The target is a DUF6894 domain-containing protein from an unclassified Bradyrhizobium.

Target sequence: MPRYSFHLNRNDKAALDIAGLTFLDHQAAWEEATMACGEMIRTIDGHLQPGAGWRMEVTDEAGKLIYRLRFIAESFE

Starting antibody Fv, numbered sequentially along its heavy (H:) and light (L:) chains: VH: EVKLLESGPGLVAPSESLSITCTISGFSFRLYGASWIRQPPGKGLEWLGVINAEGETNFNSLFKSRLSITRDNSKSQVFLEMDSLQTDDTAMYYCAKHLFNKIMNYWGQGTSVTVSS VL: EIVMTQSPKFMSTSIGDRVNITCKATQNIEENVTWYQQKPGQSPQALIFLASERFTGVPARFTGSGSGTDFTLTINNVKSEDLADYFCLQNTNGIATFGSGTKLEIK

Modelled complex:
Amino acid sequence: MPRYSFHLNRNDKAALDIAGLTFLDHQAAWEEATMACGEMIRTIDGHLQPGAGWRMEVTDEAGKLIYRLRFIAESFE
Amino acid sequence: EVKLLESGPGLVAPSESLSITCTISGFSFRLYGASWIRQPPGKGLEWLGVINAEGETNFNSLFKSRLSITRDNSKSQVFLEMDSLQTDDTAMYYCAKHLFNKIMNYWGQGTSVTVSS
Amino acid sequence: EIVMTQSPKFMSTSIGDRVNITCKATQNIEENVTWYQQKPGQSPQALIFLASERFTGVPARFTGSGSGTDFTLTINNVKSEDLADYFCLQNTNGIATFGSGTKLEIK
């Protein structure tokens, strides 16, 4: 089964890294990453503050980026 | 909803081994680590060890020679085994799920283990 | 080994007061501190992670601050339900260490 790495950044700073987890395919890794991001957002009191951002990136064993999820909040006048 | 439930023997004779199972429900456990923590009666929290999402383990050096932590991702279970228990190993034993490999965001209710003849 | 020195060990306070609980690490751990509350007869519950981020459902009167080696949990406007033990935790290199705990009593 293929291996994937997961990289979470908060405000462009590395927050969490998980390397070399085995999943059935890209879609299985993608679904796990998406669900983990949902839990992260809920964990921070359900709010994404303006100017704050979280980025989850999934890479394959060769380091190729295969999935990216961004949570961005902006305010306007 | 994420829930953790510890299941253990309750009572263990001195010099015997302890086995505790932590069952995590509400999602697939593959991206998460888990820790074991204990709390002797009336005392603070004592971290025992972790198994990360990659399956690697780290242990508190005071307990390393007596501990084994394993996981079964298909069942969302984590297992603690501890050898050569003595009366001062009497404690509440907790499992806690890590968000990714770092933040213990959910704890079980704990299971009481008494070491007595 | 990273040691977390937590103080005070005991604190008695009044409803409405502001309380500070501190943890000092023996090494730079950046922002890798989590704070826990344990009410009598309950398992610990997470309050603050990454030094300053509140967990879902934690009242805003709980705030966390610090970086490097010095960290503070602040409870503003203490309420009777805040009677608990409080613990800091570091987890920087896969080895976690709890502070010894702070027992908060309400007068």
């Amino acid at each position: 089964m293929p291996r994937y790495s997961f990289h979470l950044n908060r405000n462009d700073k590395a927050a969490l890294d998980i390397a070399g987890l085995t999943f059935l395919d890209h879609q299985a890794a993608w679904e796990e990453a998406t669900m983990a991001c949902g839990e992260m957002i809920r964990t921070i009191d359900g709010h994404l503050q303006p100017g704050a951002g979280w980025r989850m990136e999934v890479t394959d064993e060769a380091g190729k980026l295969i999935y990216r999820l961004r949570f961005i909040a902006e305010s306007f006048e | 909803e994420v829930k953790l439930l510890e299941s253990g023997p309750g009572l263990v004779a001195p010099s015997e081994s302890l086995s505790i199972t932590c069952t995590i429900s509400g999602f697939s456990f593959r991206l998460y680590g888990a820790s074991w923590i204990r709390q002797p009666p009336g005392k603070g929290l004592e971290w025992l060890g972790v198994i990360n999402a990659e399956g690697e383990t780290n242990f508190n050096s005071l307990f390393k020679s007596r501990l084994s932590i394993t996981r079964d991702n298909s069942k969302s279970q984590v297992f603690l085994e501890m050898d050569s228990l003595q009366t001062d190993d009497t404690a509440m034993y907790y499992c806690a799920k890590h968000l990714f490999n770092k933040i213990m965001n959910y704890w079980g209710q704990g299971t009481s283990v008494t070491v007595s003849s | 080994e990273i040691v977390m020195t937590q103080s005070p060990k005991f604190m008695s306070t009044s409803i409405g007061d502001r309380v500070n609980i501190t943890c000092k690490a023996t090494q730079n751990i950046e922002e890798n501190v989590t704070w826990y509350q344990q009410k009598p007869g309950q398992s610990p519950q997470a309050l603050i992670f990454l030094a300053s981020e509140r967990f879902t459902g934690v009242p805003a009167r709980f705030t966390g601050s610090g970086s490097g080696t010095d960290f503070t949990l602040t409870i503003n406007n203490v309420k009777s339900e805040d009677l608990a033990d409080y613990f800091c935790l570091q987890n920087t290199n896969g080895i976690a260490t709890f502070g010894s705990g702070t027992k908060l009593e309400i007068k």

All structures, and the effect of every swap, are inferred from a model's predictions rather than measured.

Round 1 swaps H:leucine 99 to phenylalanine in CDR-H3, where the leucine rests on the target's helix at Glu39 and Met40. The result is a predicted gain, and this design becomes the incumbent. The ring keeps those neighbors and reaches target Leu8 and Leu16, probably filling a hydrophobic space between helix and strands.

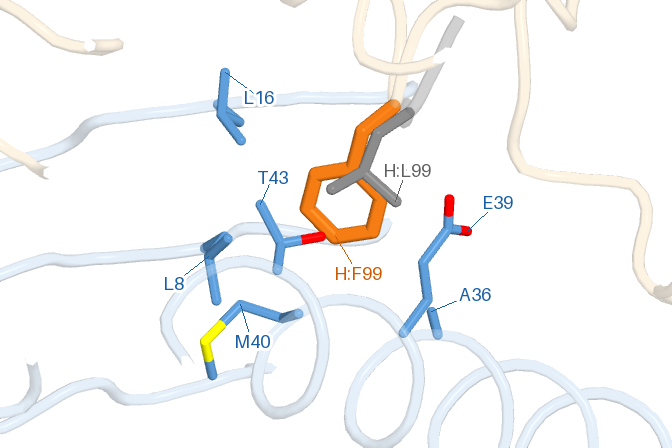
H:leucine 99 to phenylalanine, old side chain gray and new orange, with target residues including Leu8, Leu16 and Met40 in blue. Here and below, any dashes link polar atoms that lie close in one sampled model; a bond that most other predictions lack is treated as absent in the text.

Round 2 takes H:alanine 53 to tyrosine and H:isoleucine 103 to arginine. The alanine, in CDR-H2, touches target Ile18 and Leu21, and the isoleucine meets Leu16. The pair underperforms badly in silico. No reliable pose emerges, though bulk or charge may be unwelcome against these nonpolar strand residues.

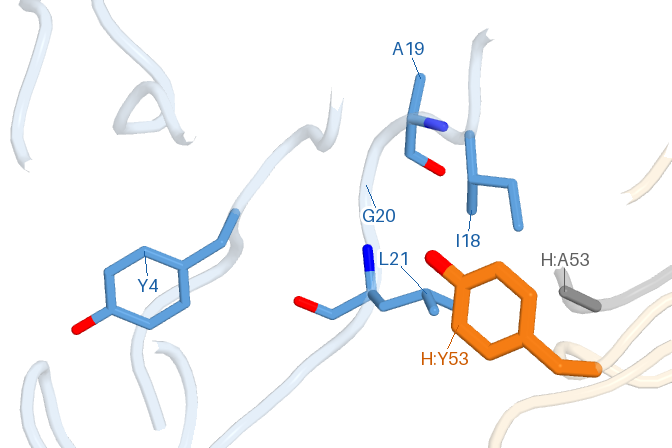
H:alanine 53 to tyrosine, overlaid on the earlier pose near target Ile18 and Leu21.

Round 3 changes H:asparagine 105 to glutamine and L:arginine 54 to asparagine, residues that hydrogen-bond to target Glu39 and His47, respectively. This is computed to be favorable, and both swaps stay. H:Gln105 bonds to target Thr43 and touches Ile44, while L:Asn54 only grazes the surface. Glutamine's longer reach may help, but its effect is not isolated.

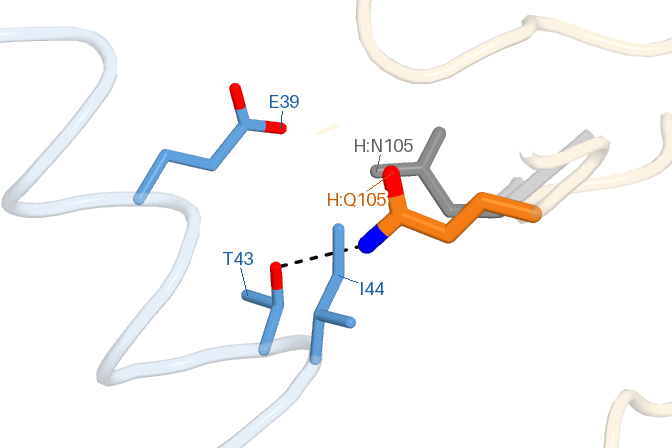
H:asparagine 105 to glutamine, with target Glu39, Thr43 and Ile44.

Round 4 swaps H:leucine 31 to tyrosine and H:phenylalanine 100 to isoleucine. Both originals contact target Phe6 and Ile18, and the ring also covers Leu8, Leu16 and Met56. A large predicted loss follows. The model cannot place this variant reliably; crowding at H:31 or underfilling at H:100 could be responsible.

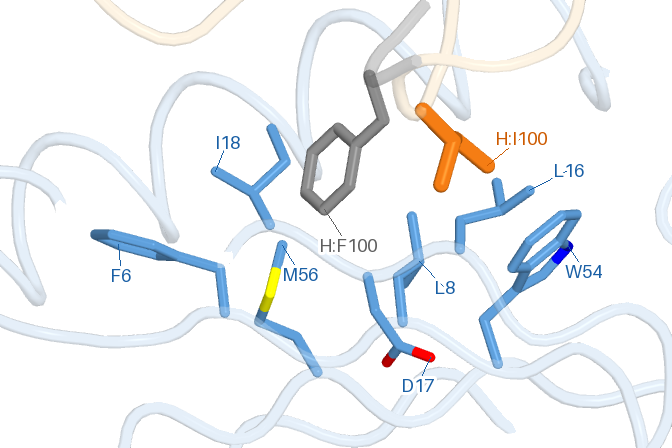
H:phenylalanine 100 to isoleucine, overlaid on the earlier pose among target Phe6, Leu8, Leu16 and Ile18.

Round 5 takes H:phenylalanine 29 to arginine and L:threonine 92 to tyrosine, in CDR-H1 and CDR-L3. Neither original touches the target consistently. The variant strongly outperforms the incumbent in silico and replaces it. H:Arg29 bonds through its backbone to target Glu32, L:Tyr92 makes no lasting contact, and H:Phe27 settles onto target Gly38, Arg42 and Thr43. CDR-H1 may sit better along the helix, though neither swap can take sole credit.

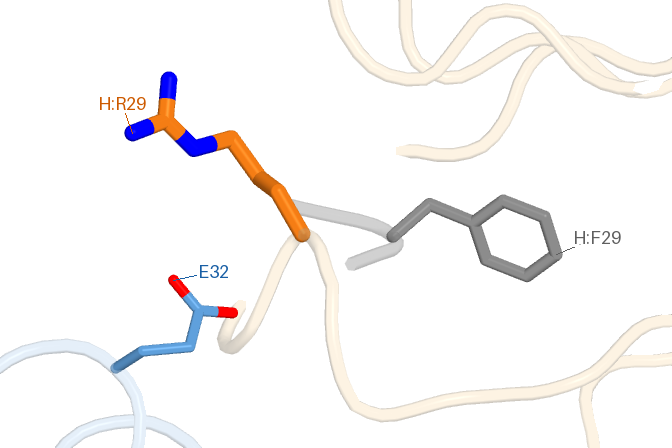
H:phenylalanine 29 to arginine, with target Glu32.

Round 6 changes H:phenylalanine 99 to isoleucine and L:glutamate 53 to aspartate. The ring lies among target Leu8, Ala36, Glu39, Met40 and Ile44, and the glutamate forms salt bridges with Arg10 and Lys13. Together the swaps are predicted to weaken binding sharply. L:Asp53 keeps the bridges, but H:Ile99 retains only target Ile44, making lost packing the likelier cause.

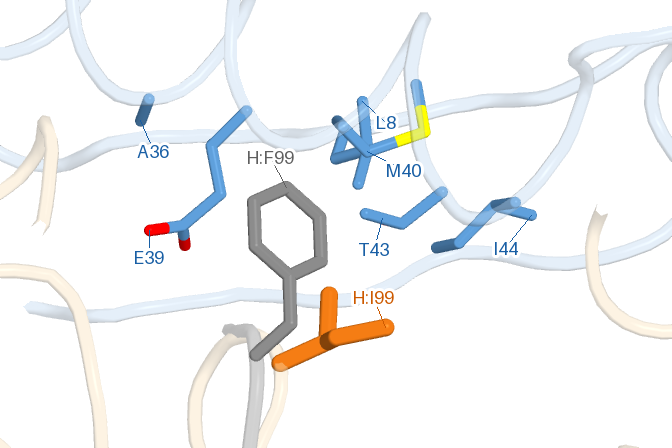
H:phenylalanine 99 to isoleucine, with target Leu8, Met40 and Ile44.

Round 7 swaps H:tyrosine 32 to histidine, at a CDR-H1 position that merely brushes target Ile18. This is computed to be unfavorable. Histidine brushes the same residue, so the contacts offer no explanation.

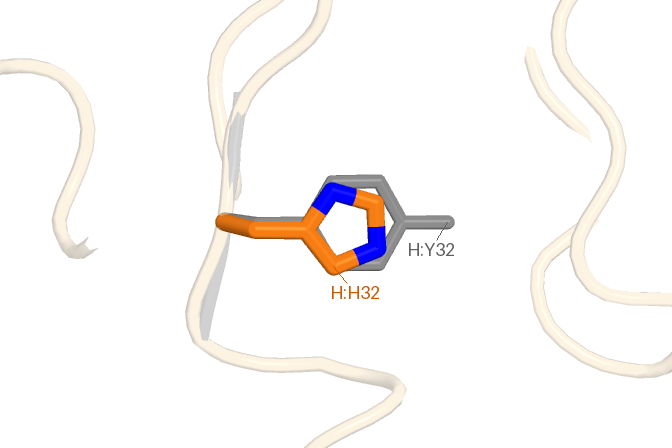
H:tyrosine 32 to histidine, with no target residue near enough to draw.

Round 8 takes H:serine 28 to threonine and L:serine 52 to methionine. The serines hydrogen-bond to target Glu32 and Lys13, respectively. The prediction is essentially unchanged, and the incumbent stays. H:Thr28 bonds to target Glu39 instead, while L:Met52 loses contact. Either both swaps are tolerated or their effects cancel.

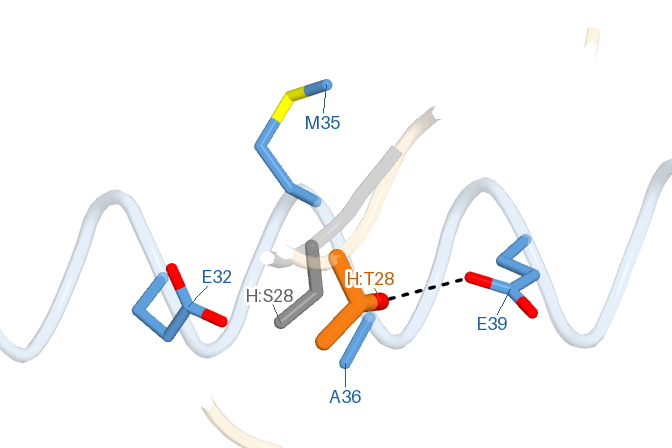
H:serine 28 to threonine, with target Glu32, Met35, Ala36 and Glu39.

Round 9 changes H:asparagine 101 to methionine and H:glutamine 105 to alanine. The asparagine touches target Ile18, and the glutamine bonds to the Thr43 backbone. The predicted loss is large. H:Met101 adds target Phe6, but alanine cannot make the side-chain bond, and the pose shifts, costing H:Phe27 contacts along the helix. Either swap might drive that movement.

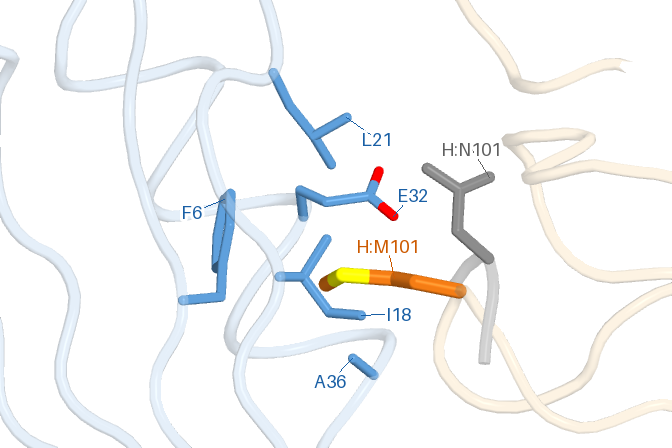
H:asparagine 101 to methionine near target Phe6 and Ile18, with the old binder overlaid on the new pose.

Round 10 swaps H:isoleucine 103 to valine and L:phenylalanine 55 to leucine, where both originals lean on target Ile44. The combination is computed to be strongly unfavorable. H:Val103 loses contact and L:Leu55 meets target Thr43 instead, suggesting that the smaller side chains leave Ile44 poorly covered.

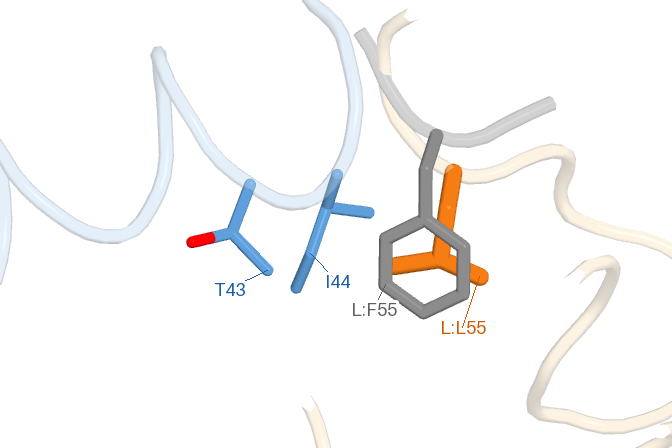
L:phenylalanine 55 to leucine, with target Thr43 and Ile44.

Round 11 takes H:phenylalanine 27 to tyrosine and H:serine 28 to aspartate. The ring lies over target Gly38, Glu39, Arg42 and Thr43, and the serine bonds to Glu32. This variant severely underperforms in silico. There is no dependable pose to inspect, but a carboxylate near target Glu32 and Glu39 would plausibly be repelled.

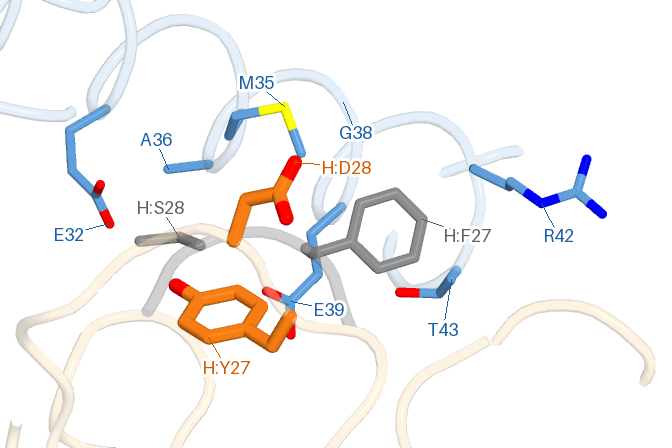
H:phenylalanine 27 to tyrosine and H:serine 28 to aspartate, overlaid on the earlier pose beside target Glu32, Glu39 and Arg42.

Round 12 changes H:arginine 29 to glutamate and L:phenylalanine 55 to isoleucine. The arginine's backbone bonds to target Glu32, and the ring covers Ile44. Binding is predicted to weaken greatly. Both replacements only skim the target, and H:Gln105 loses its bond to target Thr43. Charge repulsion and lost packing could each contribute.

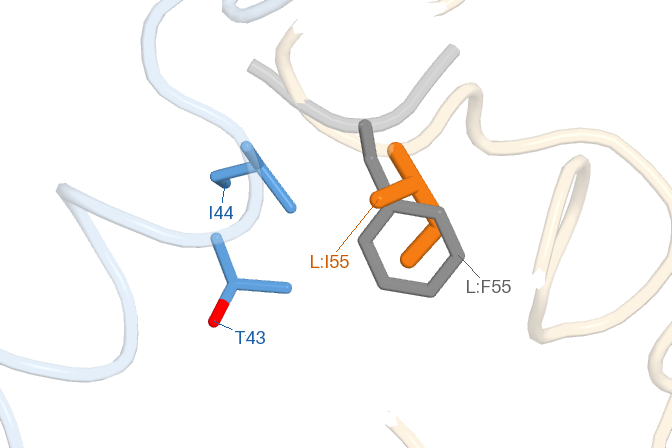
L:phenylalanine 55 to isoleucine, with target Thr43 and Ile44.

Round 13 returns H:phenylalanine 99 to leucine, where the ring spans from target Leu8 to the helix. A large predicted loss results. Leucine holds only target Glu39, giving up Leu8, Ala36, Met40 and Ile44. This single swap supports the inference that the site needs the ring's size and shape as well as hydrophobicity.

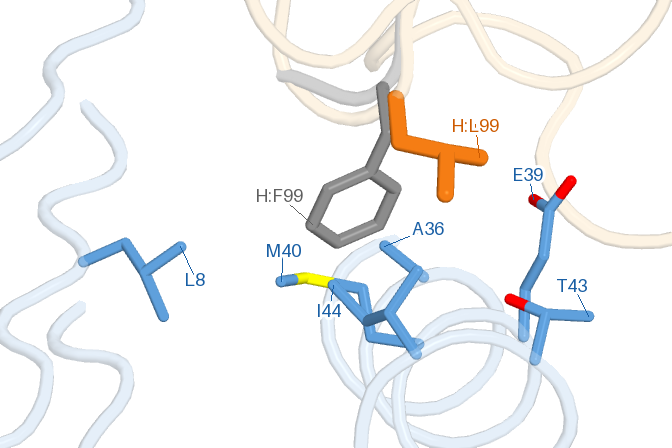
H:phenylalanine 99 to leucine, with target Leu8, Glu39, Met40 and Ile44.

Round 14 swaps H:phenylalanine 27 to tyrosine and H:phenylalanine 100 to asparagine. One ring lies on the target's helix, the other on its nonpolar strands. The pair is computed to be highly unfavorable. In a shifted pose, H:Tyr27 hardly reaches the helix and H:Asn100 packs only against target Ala15. A small amide probably suits those strands poorly, though the tyrosine may share the blame.

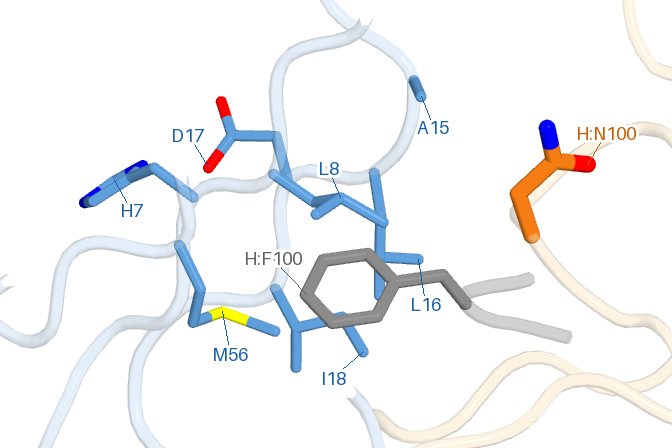
H:phenylalanine 100 to asparagine, with target Leu8, Ala15, Leu16 and Ile18.

Round 15 takes H:tyrosine 32 to glycine, again at the glancing contact with target Ile18. In silico, it underperforms by a wide margin. That faint contact persists, but H:Phe27 loses target Thr43 and H:Ser28 its bond to target Glu32. Given the milder loss with histidine, the tyrosine may brace CDR-H1 in a way that a smaller ring only partly does.

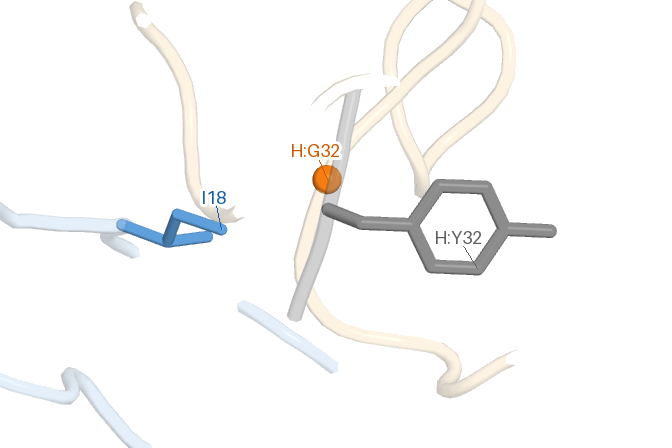
H:tyrosine 32 to glycine, with target Ile18.

Round 16 changes H:arginine 30 to serine and L:threonine 56 to lysine. The arginine touches target Phe23 and Glu32 and bonds to the Thr22 backbone; the threonine bonds to the target backbone at Ile44 and Gly46. The swaps are predicted to weaken binding substantially. As the pose shifts, H:Ser30 scarcely meets target Glu32, and L:Lys56 makes a backbone bond to target Thr43 instead. Polar anchors at both ends of the site seem to be lost.

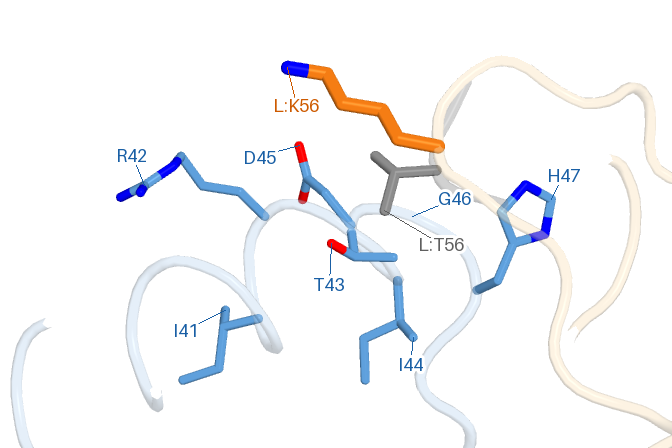
L:threonine 56 to lysine, with target Arg42, Thr43, Ile44 and Gly46.

The best design overall is the incumbent from round 5, carrying H:Arg29, H:Phe99, H:Gln105, L:Asn54 and L:Tyr92. It is a large predicted gain over the start, with a confidently modelled interface.

Final sequence: VH: EVKLLESGPGLVAPSESLSITCTISGFSRRLYGASWIRQPPGKGLEWLGVINAEGETNFNSLFKSRLSITRDNSKSQVFLEMDSLQTDDTAMYYCAKHFFNKIMQYWGQGTSVTVSS VL: EIVMTQSPKFMSTSIGDRVNITCKATQNIEENVTWYQQKPGQSPQALIFLASENFTGVPARFTGSGSGTDFTLTINNVKSEDLADYFCLQNYNGIATFGSGTKLEIK

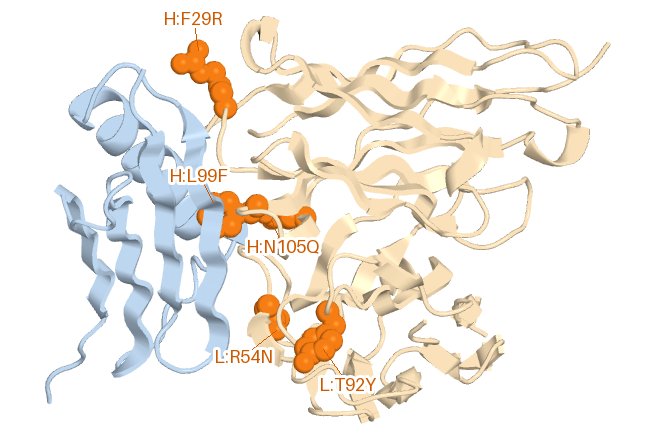
The final complex, target pale blue and binder pale orange, with side chains that differ from the start as orange spheres.

The predictions favor a binder that fills the nonpolar surface between this target's helix and strands. Phenylalanine at H:99 has the firmest support, and single swaps also favor tyrosine at H:32, perhaps as a brace. Paired swaps suggest keeping phenylalanines at H:27 and H:100, leucine at H:31, a small residue at H:53, and H:Ile103 and L:Phe55 around target Ile44.

Around that core, the preferred design is polar. H:Ser28 and the backbones of H:Arg29 and H:Arg30 bond to target Glu32, H:Lys97 pairs with target Glu39, and L:Glu53 with target Arg10 and Lys13, while H:Gln105 and L:Thr56 hold the target backbone at the helix end. The predictions argue against shrinking the core side chains, putting polar groups on the nonpolar strands or, more tentatively, placing acids in CDR-H1 opposite the target's glutamates.